The site on phospho-2-dehydro-3-deoxyheptonate aldolase/chorismate mutase from uncultured Duncaniella sp. posed a problem of mixed chemistry. Its helices and an adjoining loop placed nonpolar side chains, which favor burial, beside charged and polar groups, which are costly to remove from water without a partner.

Target sequence: MLSLLVVRDEHYSTEGLHQLRGQIDECDNQLMDLLAKRMRVCREIGTYKKEHNMTIVQTSRYNEILDKRGAQAALCGMSPEFAAQIFEHIHEESVRQQLEILNQK

Starting binder, a 120-residue nanobody: QVQLQESGGGLVQAGGSLRLSCAASGSTSGIKATGWYRQAPGKEREQVAGILRSGLSDYADSVKGRFTISRDNDTVYLQMNSLKPEDTAVYYCAAVVVNYYSRRYASEYWGQGTQVTVSS

The two are predicted to dock like this:
Amino acid sequence: MLSLLVVRDEHYSTEGLHQLRGQIDECDNQLMDLLAKRMRVCREIGTYKKEHNMTIVQTSRYNEILDKRGAQAALCGMSPEFAAQIFEHIHEESVRQQLEILNQK
Amino acid sequence: QVQLQESGGGLVQAGGSLRLSCAASGSTSGIKATGWYRQAPGKEREQVAGILRSGLSDYADSVKGRFTISRDNDTVYLQMNSLKPEDTAVYYCAAVVVNYYSRRYASEYWGQGTQVTVSS
Repeated sequence: MLSLLVVRDEHYSTEGLHQLRGQIDECDNQLMDLLAKRMRVCREIGTYKKEHNMTIVQTSRYNEILDKRGAQAALCGMSPEFAAQIFEHIHEESVRQQLEILNQK
Repeated sequence: QVQLQESGGGLVQAGGSLRLSCAASGSTSGIKATGWYRQAPGKEREQVAGILRSGLSDYADSVKGRFTISRDNDTVYLQMNSLKPEDTAVYYCAAVVVNYYSRRYASEYWGQGTQVTVSS
């Protein structure tokens, strides 16, 4: 009897957290799917650049990405600094992969 | 606010070498990438090299194997070897800088340019 009362109070207090963690897990799944899709497109762009003798590191395009996503972050109530950090990492990995494609036979 | 100053240009014989420097000052922690560009008379400005904060770099086909971009702290270098008359141009550096207190969240900042002249 007493153990049931204690257990119910504890389980009652944590059920909402498990549901919220489930929502985060779903968001993370979708983030991974979108990043994977984005990386596939970036690899296709890398192949195109190789075939047309285009540079991989294009600083003016990088400026456009960072400016656009900073503006978008502000409109979404998200930190523009955080968005810049995210897109810096995404761009760095994208360039790394495109340079790998450039160096393939 | 970032200011860029190029140096190291000049006159050199074909086959020679020059090392250009791009010194950044001001709020340099926001620099995410730096590029070297050139513009010859009557031609469009073209990017010849670029370097990311990580050190990943790339080159235009016309300069691959001859030019090397590198960075040391707030100074980016362009080592130019085996120079050809076709390399004659004004060379500019430009930095991609993240700004949170301006109209733009990122902007390119440009130096004034340095002349490179390669004679045959």

All structures and binding outcomes described here were computed by prediction rather than measured. Each mutant was made from and compared with the best design at that point, termed the parent, and residues were numbered sequentially along each chain.

## Mutant 1: A106S

In simulations of the complex, the A106S mutant was predicted to bind far less favorably than the parent. In the binder's CDR3, A106 had rested against target L66 and D67, with a backbone hydrogen bond to D67. The mutant could not be placed reliably, and these contacts did not explain so large an effect from one added hydroxyl.

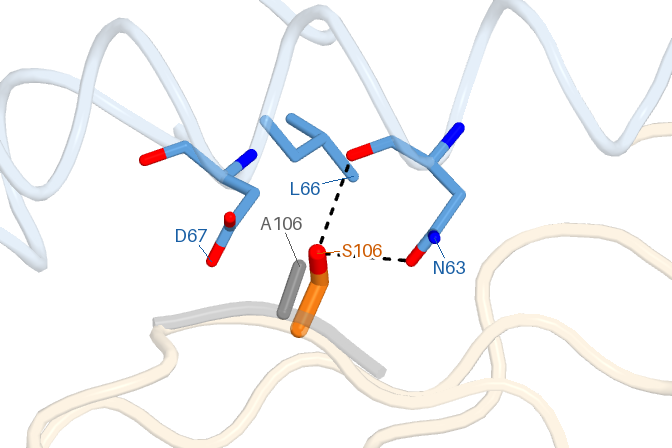
A106S, with the old side chain in gray, the new one in orange and target N63, L66 and D67 in blue. Each close-up shows one of several predicted models, with close polar atoms joined by dashes; the description keeps to bonds found in a majority of the models.

## Mutant 2: D58G

With D58G in the binder, the complex was predicted to be much less stable. D58 in CDR2 had hydrogen-bonded to the backbone of target I56 and lain against I56, V57 and L99. No dependable binding mode emerged, possibly because glycine left no side chain to hold the target's loop.

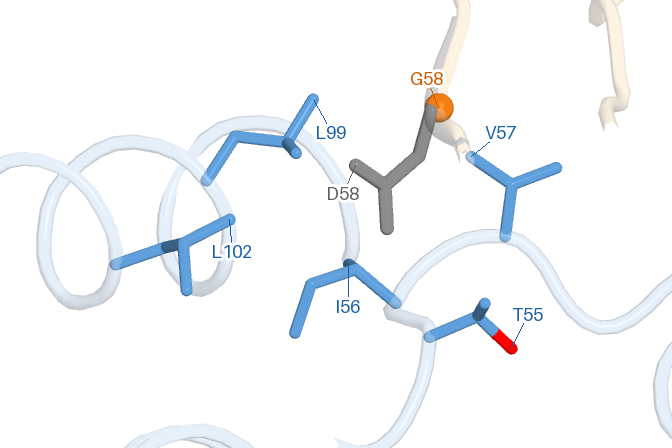
D58G superimposed on the parent's pose, near target I56, V57 and L99.

## Mutant 3: S54Y

Following S54Y, the binder was expected to bind far less tightly. S54 in CDR2 had hydrogen-bonded to target E92 through both backbone and side chain. The mutant's placement was uncertain, but tyrosine probably held its hydroxyl too far out to reproduce this compact arrangement around the carboxylate.

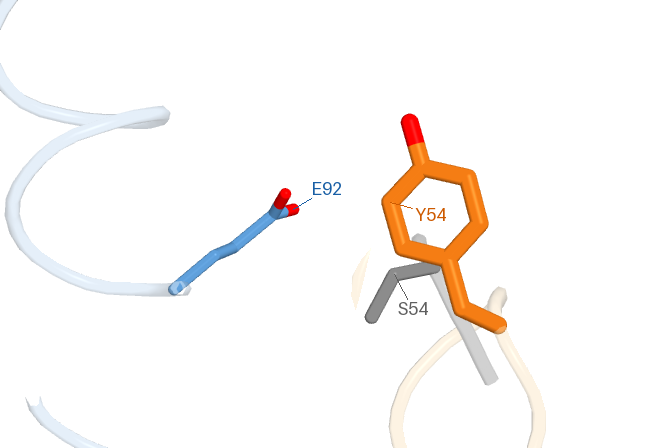
S54Y beside target E92.

## Mutant 4: D58N

The prediction for D58N was a large setback, with no well-defined complex. Asparagine retained roughly the size of aspartate but exchanged a charged oxygen for a neutral NH2 group. Together with D58G, this suggested that the bond to the backbone of target I56, or its surroundings, favored a carboxylate.

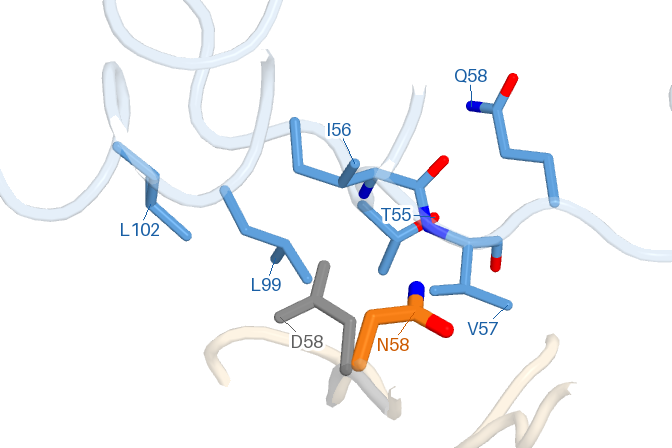
D58N superimposed on the parent's pose, near target I56, V57, Q58 and L99.

## Mutant 5: S102G

In simulations, the S102G mutant was predicted to bind more favorably, and it became the parent. Neither serine nor glycine at this CDR3 position touched the target consistently, but binder Y105 gained a contact with target A74. Glycine permits backbone angles that other residues disfavor, so it may have let the loop settle against the helix.

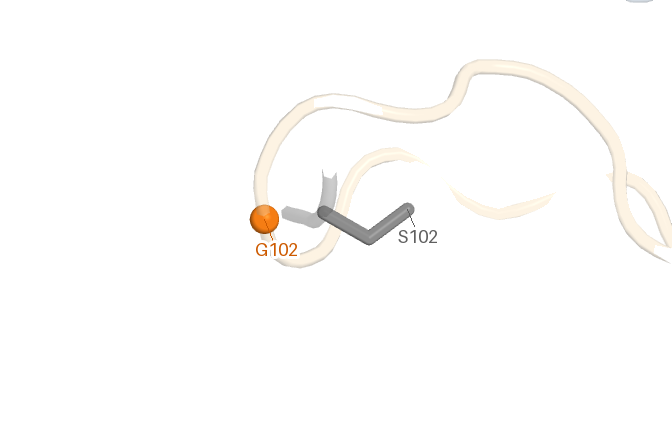
S102G, with no target residue close enough to be drawn.

## Mutant 6: L52A, S54D and Y100D

Once the binder acquired L52A, S54D and Y100D, the modelled complex was much less stable and its geometry uncertain. L52 in CDR2 had nestled among target V57, Y62, H91, E92 and V95. Binder S54 had bonded to target E92, and Y100 in CDR3 had touched target P80 and E81. Lost nonpolar packing and repulsion between the new aspartates and the target's glutamates were plausible causes, but could not be separated.

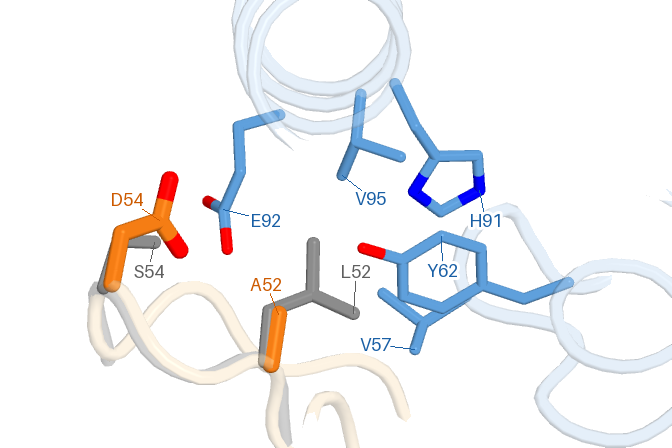
L52A and S54D superimposed on the parent's pose, near target V57, Y62, H91, E92 and V95.

## Mutant 7: K32Y

Following K32Y, predicted binding was far weaker. K32 in CDR1 had lain along target Y62, L66 and E88 and formed a salt bridge with E88. The mutant found no convincing orientation, perhaps because a rigid, neutral ring could supply neither the charge nor the flexible reach of lysine.

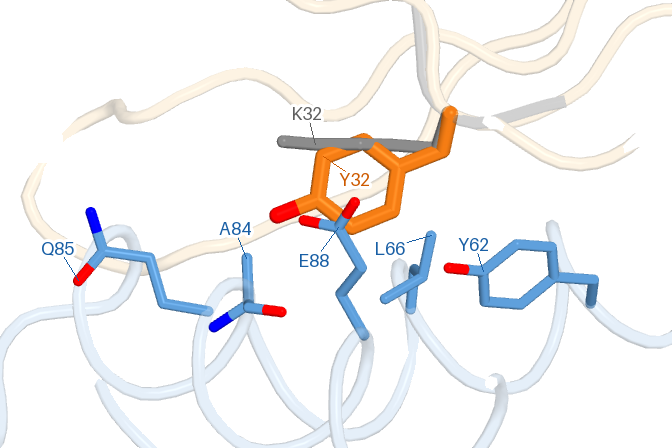
K32Y superimposed on the parent's pose, near target Y62, L66 and E88.

## Mutant 8: S107P

The computed result for S107P was a large setback. S107 in CDR3 had used its backbone to hydrogen-bond to target N63. Proline lacks an amide hydrogen and restricts the backbone, and either property might have accounted for the absence of a reliable complex.

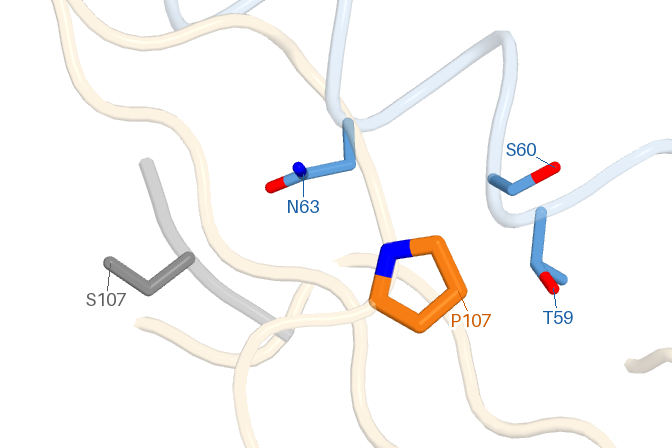
S107P superimposed on the parent's pose, near target T59, S60 and N63.

## Mutant 9: A106Y

In simulations, the A106Y mutant was computed to bind far less favorably than the parent and could not be positioned with confidence. Binder A106 had sat directly against target L66 and D67, where the close approach of the loop probably left too little room for an aromatic ring.

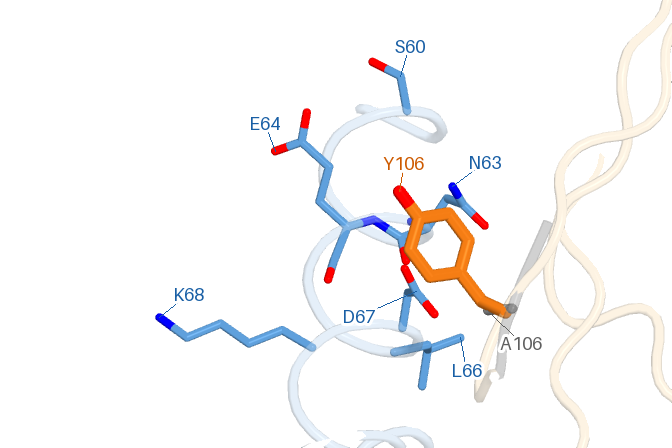
A106Y superimposed on the parent's pose, near target N63, L66 and D67.

## Mutant 10: A106S

When the binder acquired A106S, now alongside S102G, the complex was predicted to be more stable, and the replacement was carried forward. S106 preserved the packing against target L66 and D67 and the backbone bond to D67, and added a hydrogen bond to target N63, a likely source of the gain. The same replacement had fared far worse in the starting design. Binder G102 may have allowed the loop to accommodate it, although the contacts did not establish this.

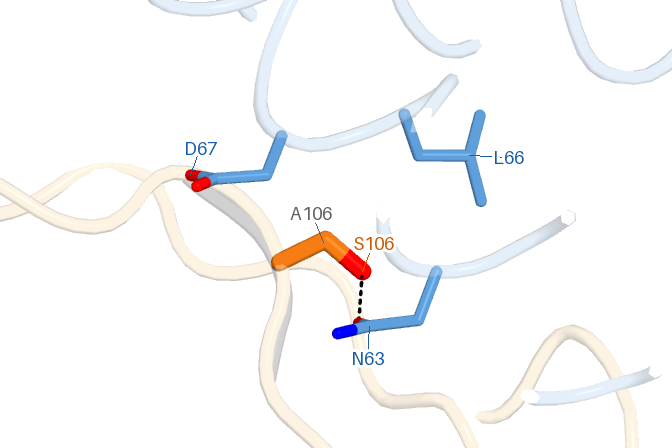
A106S beside target N63, L66 and D67.

## Mutant 11: K32R

Following K32R, the binder was expected to bind about as tightly as the parent, which was retained. Arginine reproduced the contacts of lysine with target Y62, L66 and E88, including the salt bridge. Either long, positively charged side chain appeared to suit this position.

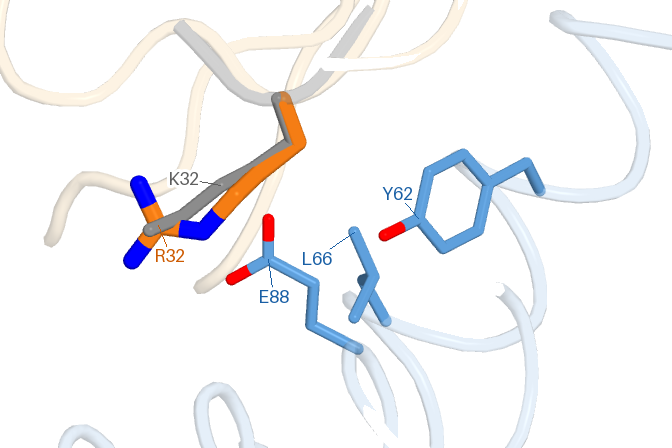
K32R beside target Y62, L66 and E88.

## Mutant 12: A33L, L52F and Y105G

Together, A33L, L52F and Y105G amounted to a large predicted setback, with no trustworthy binding mode. Binder A33 in CDR1 and L52 had both touched target Y62, so enlarging them may have caused crowding. Glycine also removed the ring of binder Y105, which had covered target D67, G70, A71, A74 and P80. No single replacement could be held responsible.

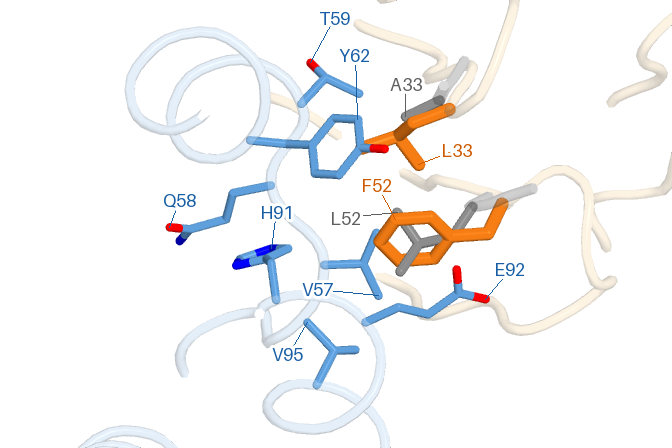
L52F and A33L near target V57, Y62, H91 and V95.

## Mutant 13: V96E

In simulations, the V96E mutant was predicted to bind far less favorably than the parent. V96 in CDR3 had fitted against target T59 and N63. The new complex was poorly defined, but a longer, charged side chain would plausibly have lost hydration there without gaining a suitable partner.

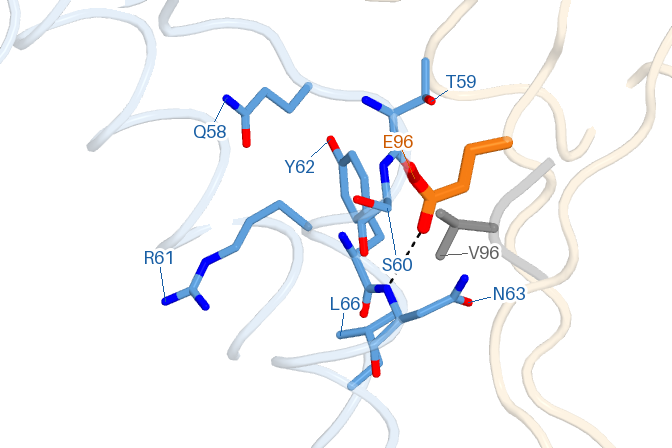
V96E near target T59, S60, Y62 and N63.

## Mutant 14: Y105S

With Y105S in the binder, the complex was predicted to be less stable. Serine kept the backbone bond to target D67 and the packing on D67 and G70, and it hydrogen-bonded to the backbone of A71. Packing against target A71, A74 and P80 was lost, however, and the new bond apparently did not compensate for uncovering this nonpolar patch.

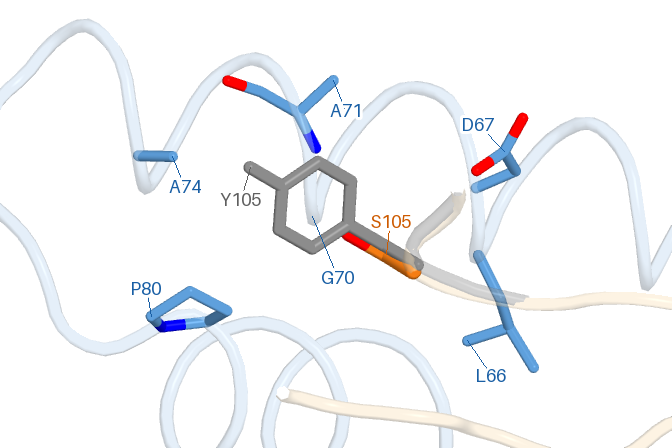
Y105S beside target D67, G70, A71, A74 and P80.

## Mutant 15: V98G, Y100D and Y105D

Following V98G, Y100D and Y105D, computed binding was far weaker, and no reliable arrangement was found. In the parent's CDR3, V98 had touched target A84, Y100 had met target P80 and E81, and Y105 had covered the patch around target A71. The replacements stripped away nonpolar surface and added negative charge near target D67 and E81. Both effects may have contributed, but their shares remained unresolved.

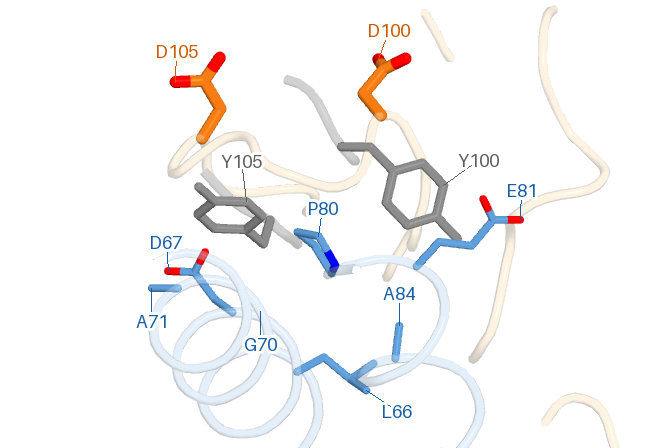
Y105D and Y100D superimposed on the parent's pose, near target D67, A71, P80 and E81.

## Mutant 16: K32R, Y59R and S107N

The prediction for K32R, Y59R and S107N was an improvement, and all three were kept. Binder R32 maintained the salt bridge with target E88, and N107 the backbone bond to target N63. R59 in CDR2, like the tyrosine before it, only grazed target T55. Elsewhere, binder Y100 lost its contact with target E81, and binder S106 its backbone bond to target D67. These contacts did not explain the gain, which could not be assigned to one replacement; K32R alone had been about neutral.

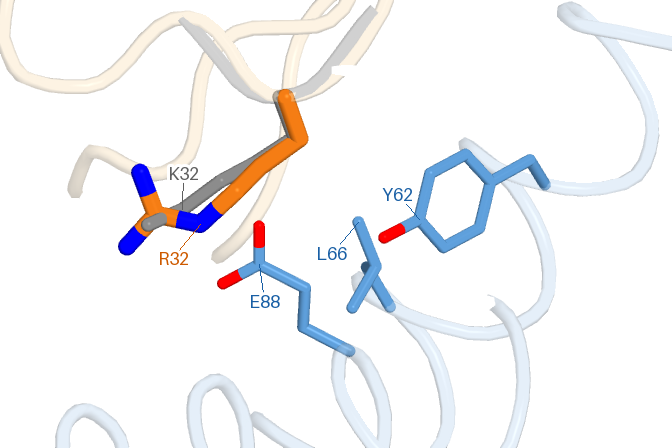
K32R beside target Y62, L66 and E88.

## Mutant 17: L52R

In simulations, the L52R mutant was computed to bind far less favorably than the parent and had no clear placement. Binder L52 had occupied a largely nonpolar site formed by target V57, Y62, H91, E92 and V95. Despite the nearby glutamate, arginine was probably too long and too costly to bury there.

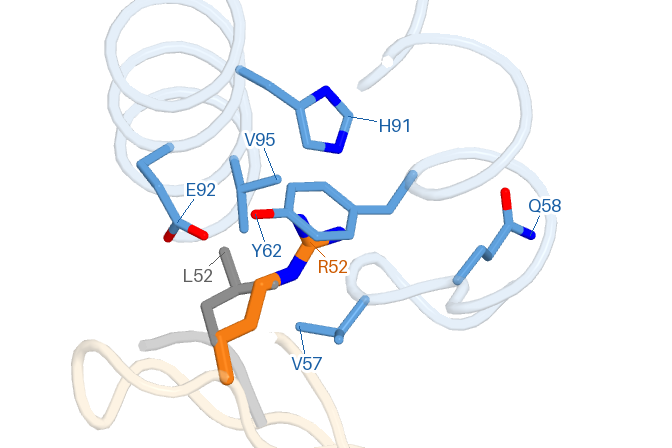
L52R near target V57, Y62, H91, E92 and V95.

## Final design and preferences of the site

The best design was mutant 16, which carried K32R, Y59R, S102G, A106S and S107N. It was predicted to bind far more favorably than the starting nanobody, with a confidently modelled interface.

Final sequence: QVQLQESGGGLVQAGGSLRLSCAASGSTSGIRATGWYRQAPGKEREQVAGILRSGLSDRADSVKGRFTISRDNDTVYLQMNSLKPEDTAVYYCAAVVVNYYGRRYSNEYWGQGTQVTVSS

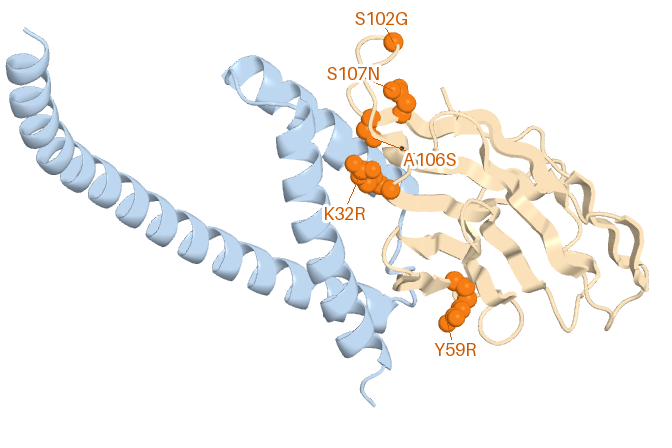
The final complex, with the target in pale blue, the binder in pale orange and side chains differing from the start as orange spheres.

The predictions favored nonpolar packing bordered by matched polar groups. In the binder's CDR1 and CDR2, this meant lysine or arginine at position 32 for target E88, leucine at 52 for the site around target Y62 and V95, serine at 54 for target E92, and aspartate at 58 for the backbone of target I56. In CDR3, it meant valine at 96 against target T59 and N63, tyrosine at 105 over target A71, A74 and P80, and a small residue at 106. Serine was preferred there once position 102 was glycine, while serine and asparagine at 107 both preserved the backbone bond to target N63. Other contacts, including salt bridges from binder R53 and R104 to target E88 and D67, respectively, persisted but were never tested.

The predictions disfavored charge at binder positions 52 and 96, loss of charge at 32 and 58, bulky rings at 54 and 106, proline at 107, and removal of the aromatic ring at 105.